# Tuning an antibody against the molybdopterin synthase sulfur carrier subunit

A phenylalanine on the first strand of the molybdopterin synthase sulfur carrier subunit offers its ring to an antibody Fv, amid a mix of nonpolar and polar neighbors. Every structure and binding outcome here is a prediction, with no measurement behind it.

Target sequence: MAVEILYFAWVRQKVGKGAERIALPPGATDIAGLMAHLAAQSPGHAEAFAHGKQIRAAVNQEFVAPGHPVKDGDEVAFFPPVTGG

Starting Fv: VH: QITLKESGPTLVKPTQTLTLTCSFSGFSLSTIGMGVGWIRQPPGKALEWLALINAKDRKYHTTSLKTRLTISKDTSKNQVVLTMTNMDPVDTATYYCARHVPTSSPLGAIFDIWGQGTTVTVSS VL: ELVLTQPPSVSAAPGQKVTISCSGSSSKTRSYAISWYQQLPGTAPKLLIYDNNERPSGIPDRFSGSKSGTSATLGITGLQTGDEADYYCGTGDFLSGESVFGGGTELTVL

Here is the predicted structure of the unmutated complex.
Amino acid sequence: MAVEILYFAWVRQKVGKGAERIALPPGATDIAGLMAHLAAQSPGHAEAFAHGKQIRAAVNQEFVAPGHPVKDGDEVAFFPPVTGG
Amino acid sequence: QITLKESGPTLVKPTQTLTLTCSFSGFSLSTIGMGVGWIRQPPGKALEWLALINAKDRKYHTTSLKTRLTISKDTSKNQVVLTMTNMDPVDTATYYCARHVPTSSPLGAIFDIWGQGTTVTVSS
Amino acid sequence: ELVLTQPPSVSAAPGQKVTISCSGSSSKTRSYAISWYQQLPGTAPKLLIYDNNERPSGIPDRFSGSKSGTSATLGITGLQTGDEADYYCGTGDFLSGESVFGGGTELTVL
């Protein structure tokens, strides 16, 4: 299973890239599992996802909760809460 | 080199449906974050965003024209098609397609490369 | 609904500096990153500035952008007659897919 990731704002800065394609192990089936997997990829990923409750997710440009499933080919965006909105 | 080009009729009659094709090269709508949008400009007036389609086939339309606009893509042909129903003389404008990309801000997406535009006159 | 307001026209002599303002209609504008587009007569718009103050490759540094609160500014120094154009500010919400442009500013170099 593979997903396409977009990073924004301070999440992007800490990760060190704006986008990546990630293969997921069979047990990482939702956004929370994806975030845990991503946290292990590098020191920058670990720093970004250490505060996972301060990160919002969207799947195919729709806001989702951490329990939302992830499927092959999904586009997942990670960003902090947007002010003013 | 990234290019986009608009094609379609230059003259339509009131009530007719306008169909415009954006043909592009140098990028793919299979690439994460990529999209193609349509923007129009009546003679001597401001730019007006119309519609957007992205790599995941998500479609967006300006609220005021939502019921008149349809947008679709053929990723294998590198084409995006805009259809606008019930044309009126006030819809006379130059129509542009442009590549839509994210920036570092989720509230800062841009149109970074534009087609040359095609002028459509709606006249009886 | 976000509205971006620009002065209809500005003018300055060759070699001078000009600024063009872009004001958002609501406090939500604080969260948006502003872009700027140049439209030379008879041509398509071209991106000049994105993310408030970033220049794409090929845009000379005499073009600059800034943002404070709900207001953004395009600055142009060393004006040239080739800078006569319409200038648009804009922004877009990547998640909702909505985009908006300002009303445009006509720059005259005299």

Numbering is sequential along each chain. Binder residues are marked VH or VL, and unmarked residues belong to the target. Initially, VH Pro102, VH Pro106 and VL Phe94 surround that phenylalanine, Phe8, while CDR-H2 faces Gln61 and Glu75. Each mutant is built from and compared with the reference, the best design so far.

## Glutamate in place of VL Ser31

Glutamate in place of VL Ser31, in CDR-L1, is predicted to be tolerated. Serine hydrogen bonds to the Thr83 backbone; glutamate also bonds to Thr83 and rests against it and Val82. The added contact brings no clear gain, so serine stays.

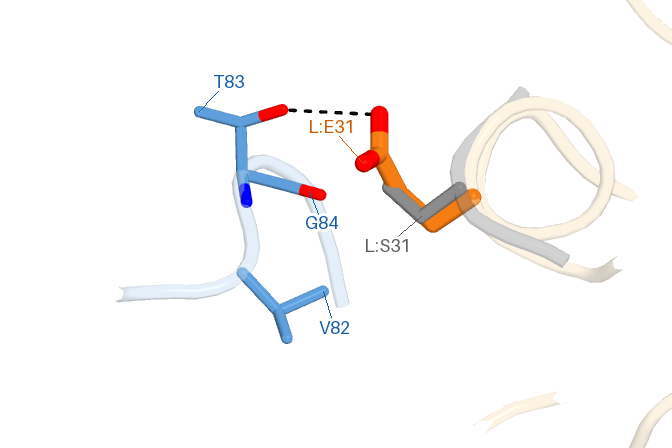
Glutamate (orange) in place of VL Ser31 (gray), beside target Val82, Thr83 and Gly84 (blue). Each close-up shows one of several predicted models, with close polar atoms joined by dashes; the text counts only contacts that most of the models share.

## Glutamate in place of VH Arg58, histidine in place of VH Leu107

This mutant is expected to be a far weaker binder. In the reference, the CDR-H2 arginine bonds to the Asn60 backbone and the CDR-H3 leucine touches Val82. The mutant cannot be placed reliably, leaving charge reversal and lost nonpolar contact as possible causes. Neither substitution is kept.

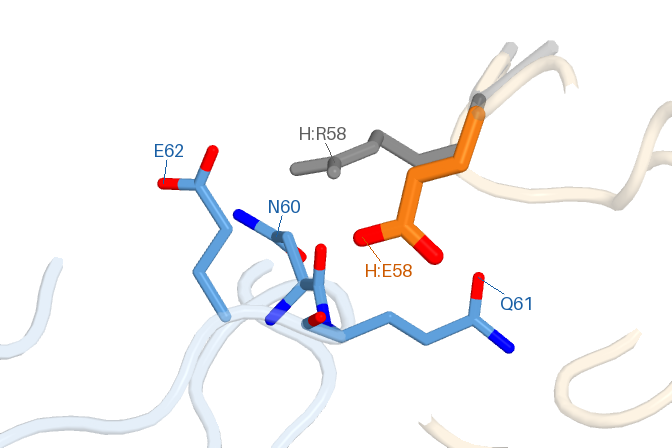
Glutamate in place of VH Arg58, overlaid on the reference pose near Asn60, Gln61 and Glu62.

## Arginine in place of VH Asn54, asparagine in place of VH Pro106

With these substitutions, the Fv is predicted to bind far better. The CDR-H2 arginine preserves a hydrogen bond to Gln61 and adds a salt bridge to Glu75. In CDR-H3, asparagine trades proline's Phe8 contact for Ala9 and Pro80, bonding to the latter's backbone. VH Leu107 also gains Phe8 and Phe79, and VL Leu95 reaches Ala58. Credit cannot be divided, and both substitutions enter the reference.

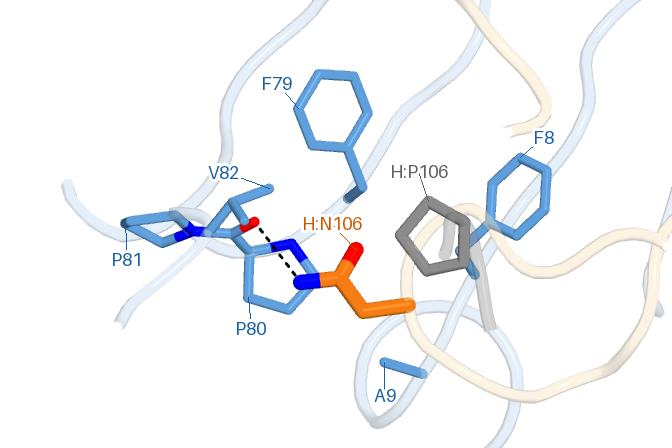
Asparagine in place of VH Pro106, with Phe8, Ala9, Phe79 and Pro80.

## Leucine in place of VH Pro102, tyrosine in place of VL Phe94

The pair is computed to be favorable and is carried forward. In CDR-H3, leucine covers Leu6 as well as the Phe8 that proline touches. The CDR-L3 tyrosine keeps its ring against both, also meets Gln61 and Ala77, and hydrogen bonds to Glu75. VH Ile32 shifts from Ile5 and Glu75 toward Ala19, Glu20 and Arg21. Fuller packing and the new hydroxyl may both help.

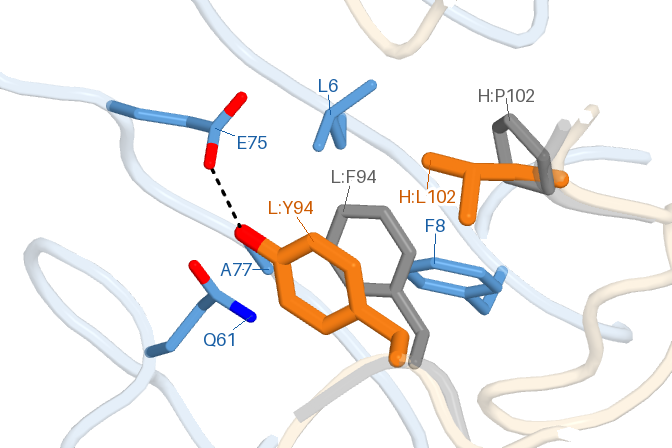
Tyrosine in place of VL Phe94 and leucine in place of VH Pro102, with Leu6, Phe8 and Glu75.

## Proline in place of VH Arg54, tyrosine in place of VL Arg30

Predicted binding is about unchanged by this pair, and the reference stands. Proline gives up the Gln61 hydrogen bond and Glu75 salt bridge, though a new bridge from VH Arg58 to Glu62 may compensate. In CDR-L1, arginine only grazes Gly84, and tyrosine finds no lasting partner.

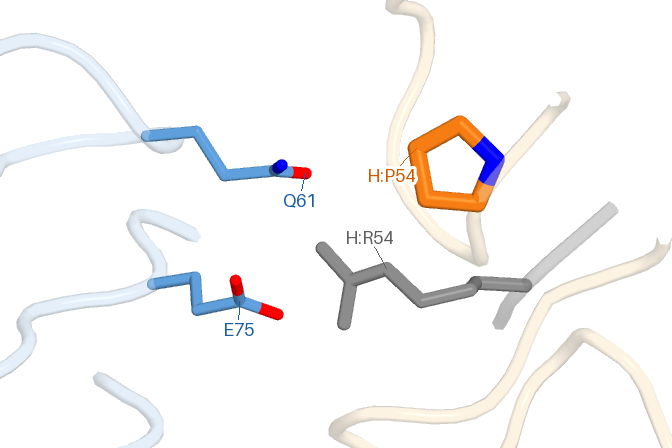
Proline in place of VH Arg54, near Gln61 and Glu75.

## Glutamate in place of VH Tyr60, tryptophan in place of VH Ser104

Together these are predicted to be damaging, and both are dropped. Glutamate loses the CDR-H2 tyrosine's hydrogen bond to Gln61. Tryptophan retains serine's contacts with Ala9 and Arg12 and adds Leu6 and Gly18, but VH Asn106 lets go of Pro80. The cost could lie in the lost bond or in bulk that disturbs CDR-H3.

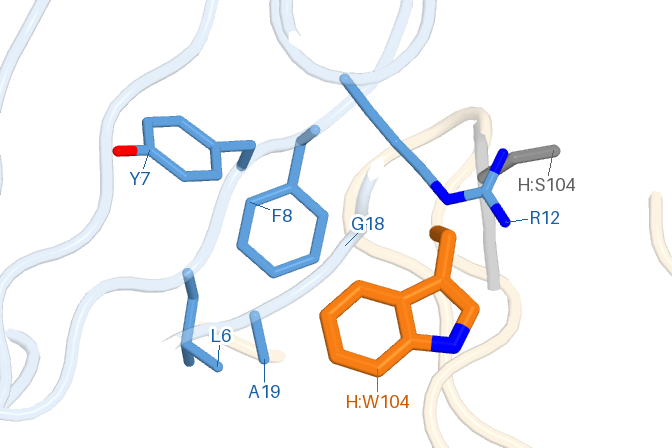
Tryptophan in place of VH Ser104, with Leu6, Arg12 and Gly18.

## Arginine in place of VH Ile32, leucine in place of VL Tyr94

This mutant is predicted to bind far more weakly and is set aside. The CDR-H1 isoleucine normally lies across Glu4, Leu6 and Ala19 through Arg21, while the tyrosine spans Phe8 and Glu75. No dependable arrangement emerges for the mutant. Arginine may sit poorly near Arg21, and leucine lacks both ring and hydroxyl.

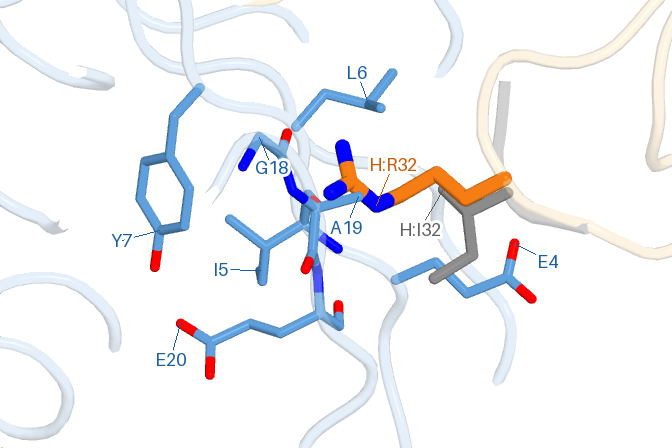
Arginine in place of VH Ile32, overlaid on the reference pose near Glu4, Leu6 and Ala19.

## Isoleucine in place of VH Asn106

With isoleucine in place of VH Asn106, the Fv is expected to be a stronger binder. Asparagine's contacts with Ala9 and Pro80 give way to packing against Phe8 and Phe79, which VH Leu107 relinquishes. A branched hydrocarbon apparently suits these rings well enough to outweigh a lost hydrogen bond. This mutant becomes the reference.

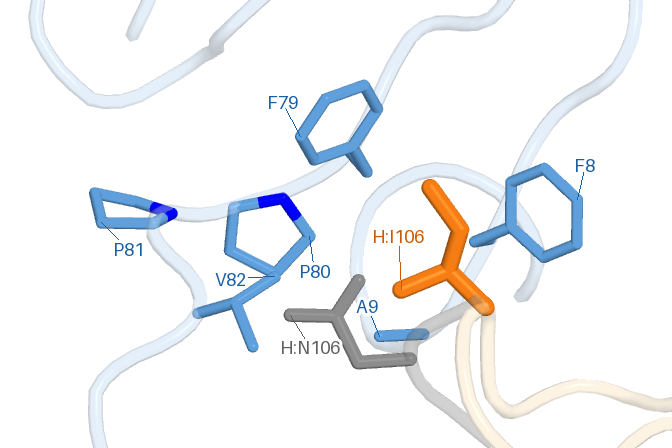
Isoleucine in place of VH Asn106, with Phe8, Ala9, Phe79 and Pro80.

## Threonine in place of VL Arg30

Threonine here is computed to be neutral and is not adopted. Arginine now touches Gly84 and shares a backbone hydrogen bond with Gly85, whereas threonine makes no persistent contact. Holding the target's glycine tail seems to matter little, perhaps because it is flexible.

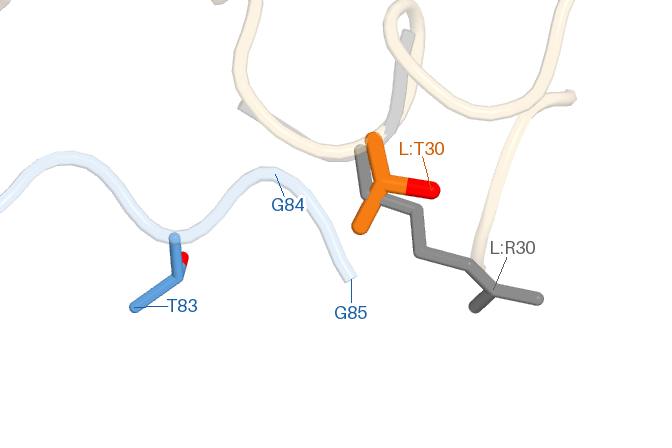
Threonine in place of VL Arg30, beside Thr83, Gly84 and Gly85.

## Threonine in place of VH Leu102

This single mutant is predicted to bind far worse, so leucine stays. Threonine still meets Phe8 but misses Leu6, and VH Ile32 withdraws from Ala19, Glu20 and Arg21. The shorter, more polar side chain probably leaves this hydrophobic strand surface poorly covered.

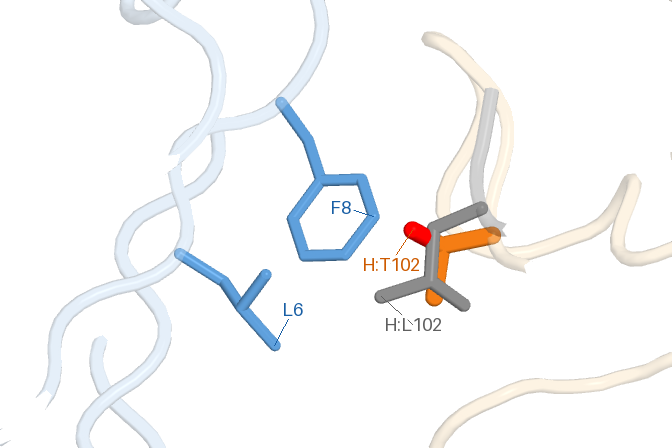
Threonine in place of VH Leu102, with Leu6 and Phe8.

## Asparagine in place of VH Arg54, alanine in place of VL Gly97

These substitutions are predicted to be tolerated, leaving the reference as it is. Asparagine keeps the Gln61 hydrogen bond, while salt bridges to Glu75 disappear at VH positions 54 and 58, suggesting that they are dispensable. In CDR-L3, alanine merely brushes Gln61, as glycine does.

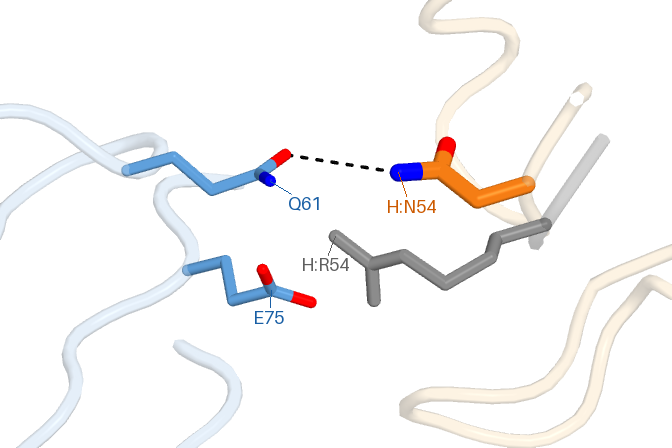
Asparagine in place of VH Arg54, near Gln61 and Glu75.

## Substitutions at VH Ser104, VH Ile106, VL Arg30 and VL Tyr94

Aspartate in place of VH Ser104, proline in place of VH Ile106, aspartate in place of VL Arg30 and phenylalanine in place of VL Tyr94 are together computed to be highly unfavorable. Proline loses Phe79, phenylalanine loses the Glu75 hydrogen bond, and VL Asp30 releases the tail. VH Asp104 gains Arg12 and Gln13 contacts. No single cause is isolated, and none of the set is kept.

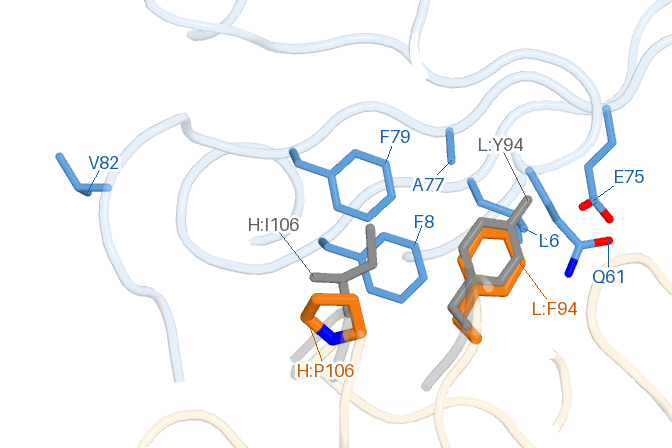
Phenylalanine in place of VL Tyr94 and proline in place of VH Ile106, with Phe8, Glu75 and Phe79.

## Phenylalanine in place of VL Tyr94

With this substitution alone, the Fv is predicted to bind more weakly. The ring keeps the same neighbors, but the hydrogen bond to Glu75 is gone. That points to a useful role for the hydroxyl at the polar edge of the patch, and tyrosine is retained.

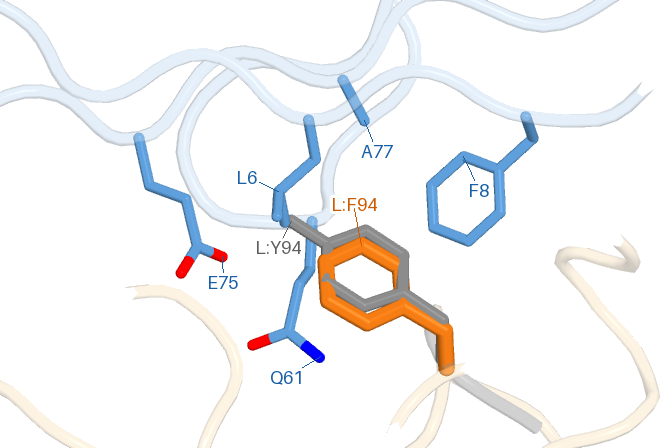
Phenylalanine in place of VL Tyr94, with Leu6, Phe8, Gln61, Glu75 and Ala77.

## Substitutions at VH Arg54, Arg58, Tyr60 and Leu107

With asparagine in place of VH Arg54, serine in place of VH Arg58, threonine in place of VH Tyr60 and methionine in place of VH Leu107, the Fv is predicted to bind more tightly. Both arginine bridges to Glu75 vanish. Asparagine and serine bond to Gln61, while threonine loses tyrosine's hold on it. Methionine settles against Val82, which leucine only skims. Less crowding around Gln61 or better reach to Val82 could explain the gain, and the whole set is carried forward.

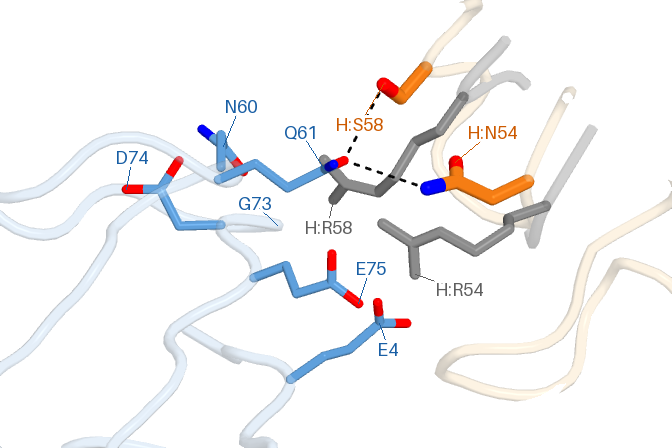
Serine in place of VH Arg58 and asparagine in place of VH Arg54, with Asn60, Gln61 and Glu75.

## Glutamate in place of VH Lys56, glycine in place of VL Ser31

This pair is predicted to be severely damaging and is discarded. The CDR-H2 lysine forms a salt bridge with Glu4, bonds to the Gly73 backbone and lies against Glu75; the serine hardly reaches the tail. The mutant's placement is uncertain, but repulsion between glutamates is a plausible cause.

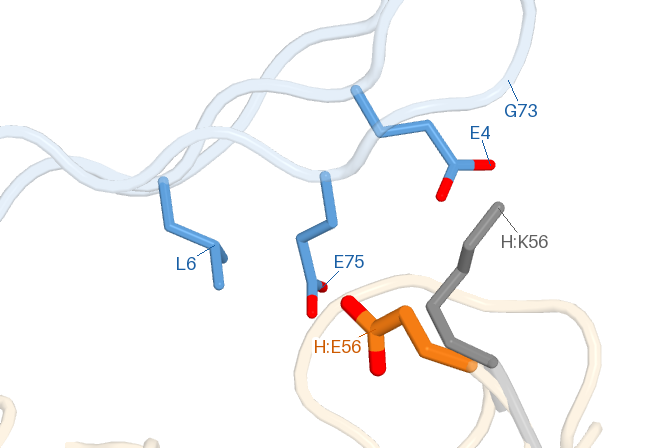
Glutamate in place of VH Lys56, overlaid on the reference pose near Glu4, Gly73 and Glu75.

## What the target wants from a binder

The best design overall carries VH Ser58, Thr60, Leu102, Ile106 and Met107, with VL Tyr94. It is predicted to bind far better than the start, through a confidently modelled interface.

Final Fv: VH: QITLKESGPTLVKPTQTLTLTCSFSGFSLSTIGMGVGWIRQPPGKALEWLALINAKDSKTHTTSLKTRLTISKDTSKNQVVLTMTNMDPVDTATYYCARHVLTSSIMGAIFDIWGQGTTVTVSS VL: ELVLTQPPSVSAAPGQKVTISCSGSSSKTRSYAISWYQQLPGTAPKLLIYDNNERPSGIPDRFSGSKSGTSATLGITGLQTGDEADYYCGTGDYLSGESVFGGGTELTVL

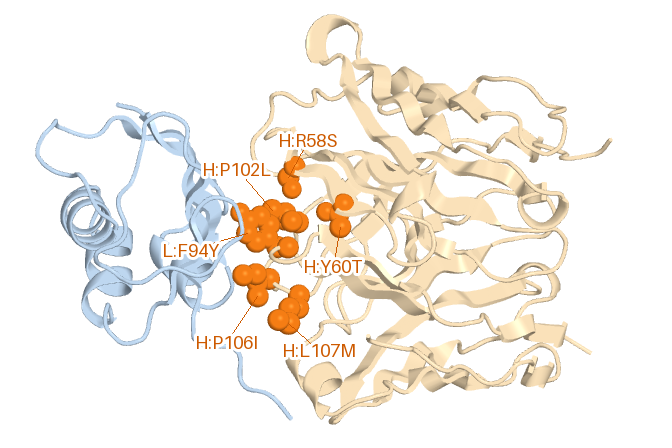
The final complex, with the target pale blue, the binder pale orange and side chains that differ from the start as orange spheres.

The predictions favor hydrophobic cover over Leu6, Phe8 and Phe79. Single substitutions give the clearest support: leucine at VH 102 to span Leu6 and Phe8, isoleucine at VH 106 to meet both rings, and tyrosine at VL 94 to join this packing while bonding to Glu75.

Combined substitutions suggest, less firmly, a nonpolar side chain at VH 32, lysine at VH 56 facing the acidic residues, small hydrogen bonding partners for Gln61 at VH 54 and 58, and methionine at VH 107 against Val82. Arginine bridges to Glu75 and CDR-L1 contacts with the tail appear to add little. The predictions argue against a short polar residue at VH 102, removal of the VL 94 hydroxyl and, more tentatively, glutamate in CDR-H2.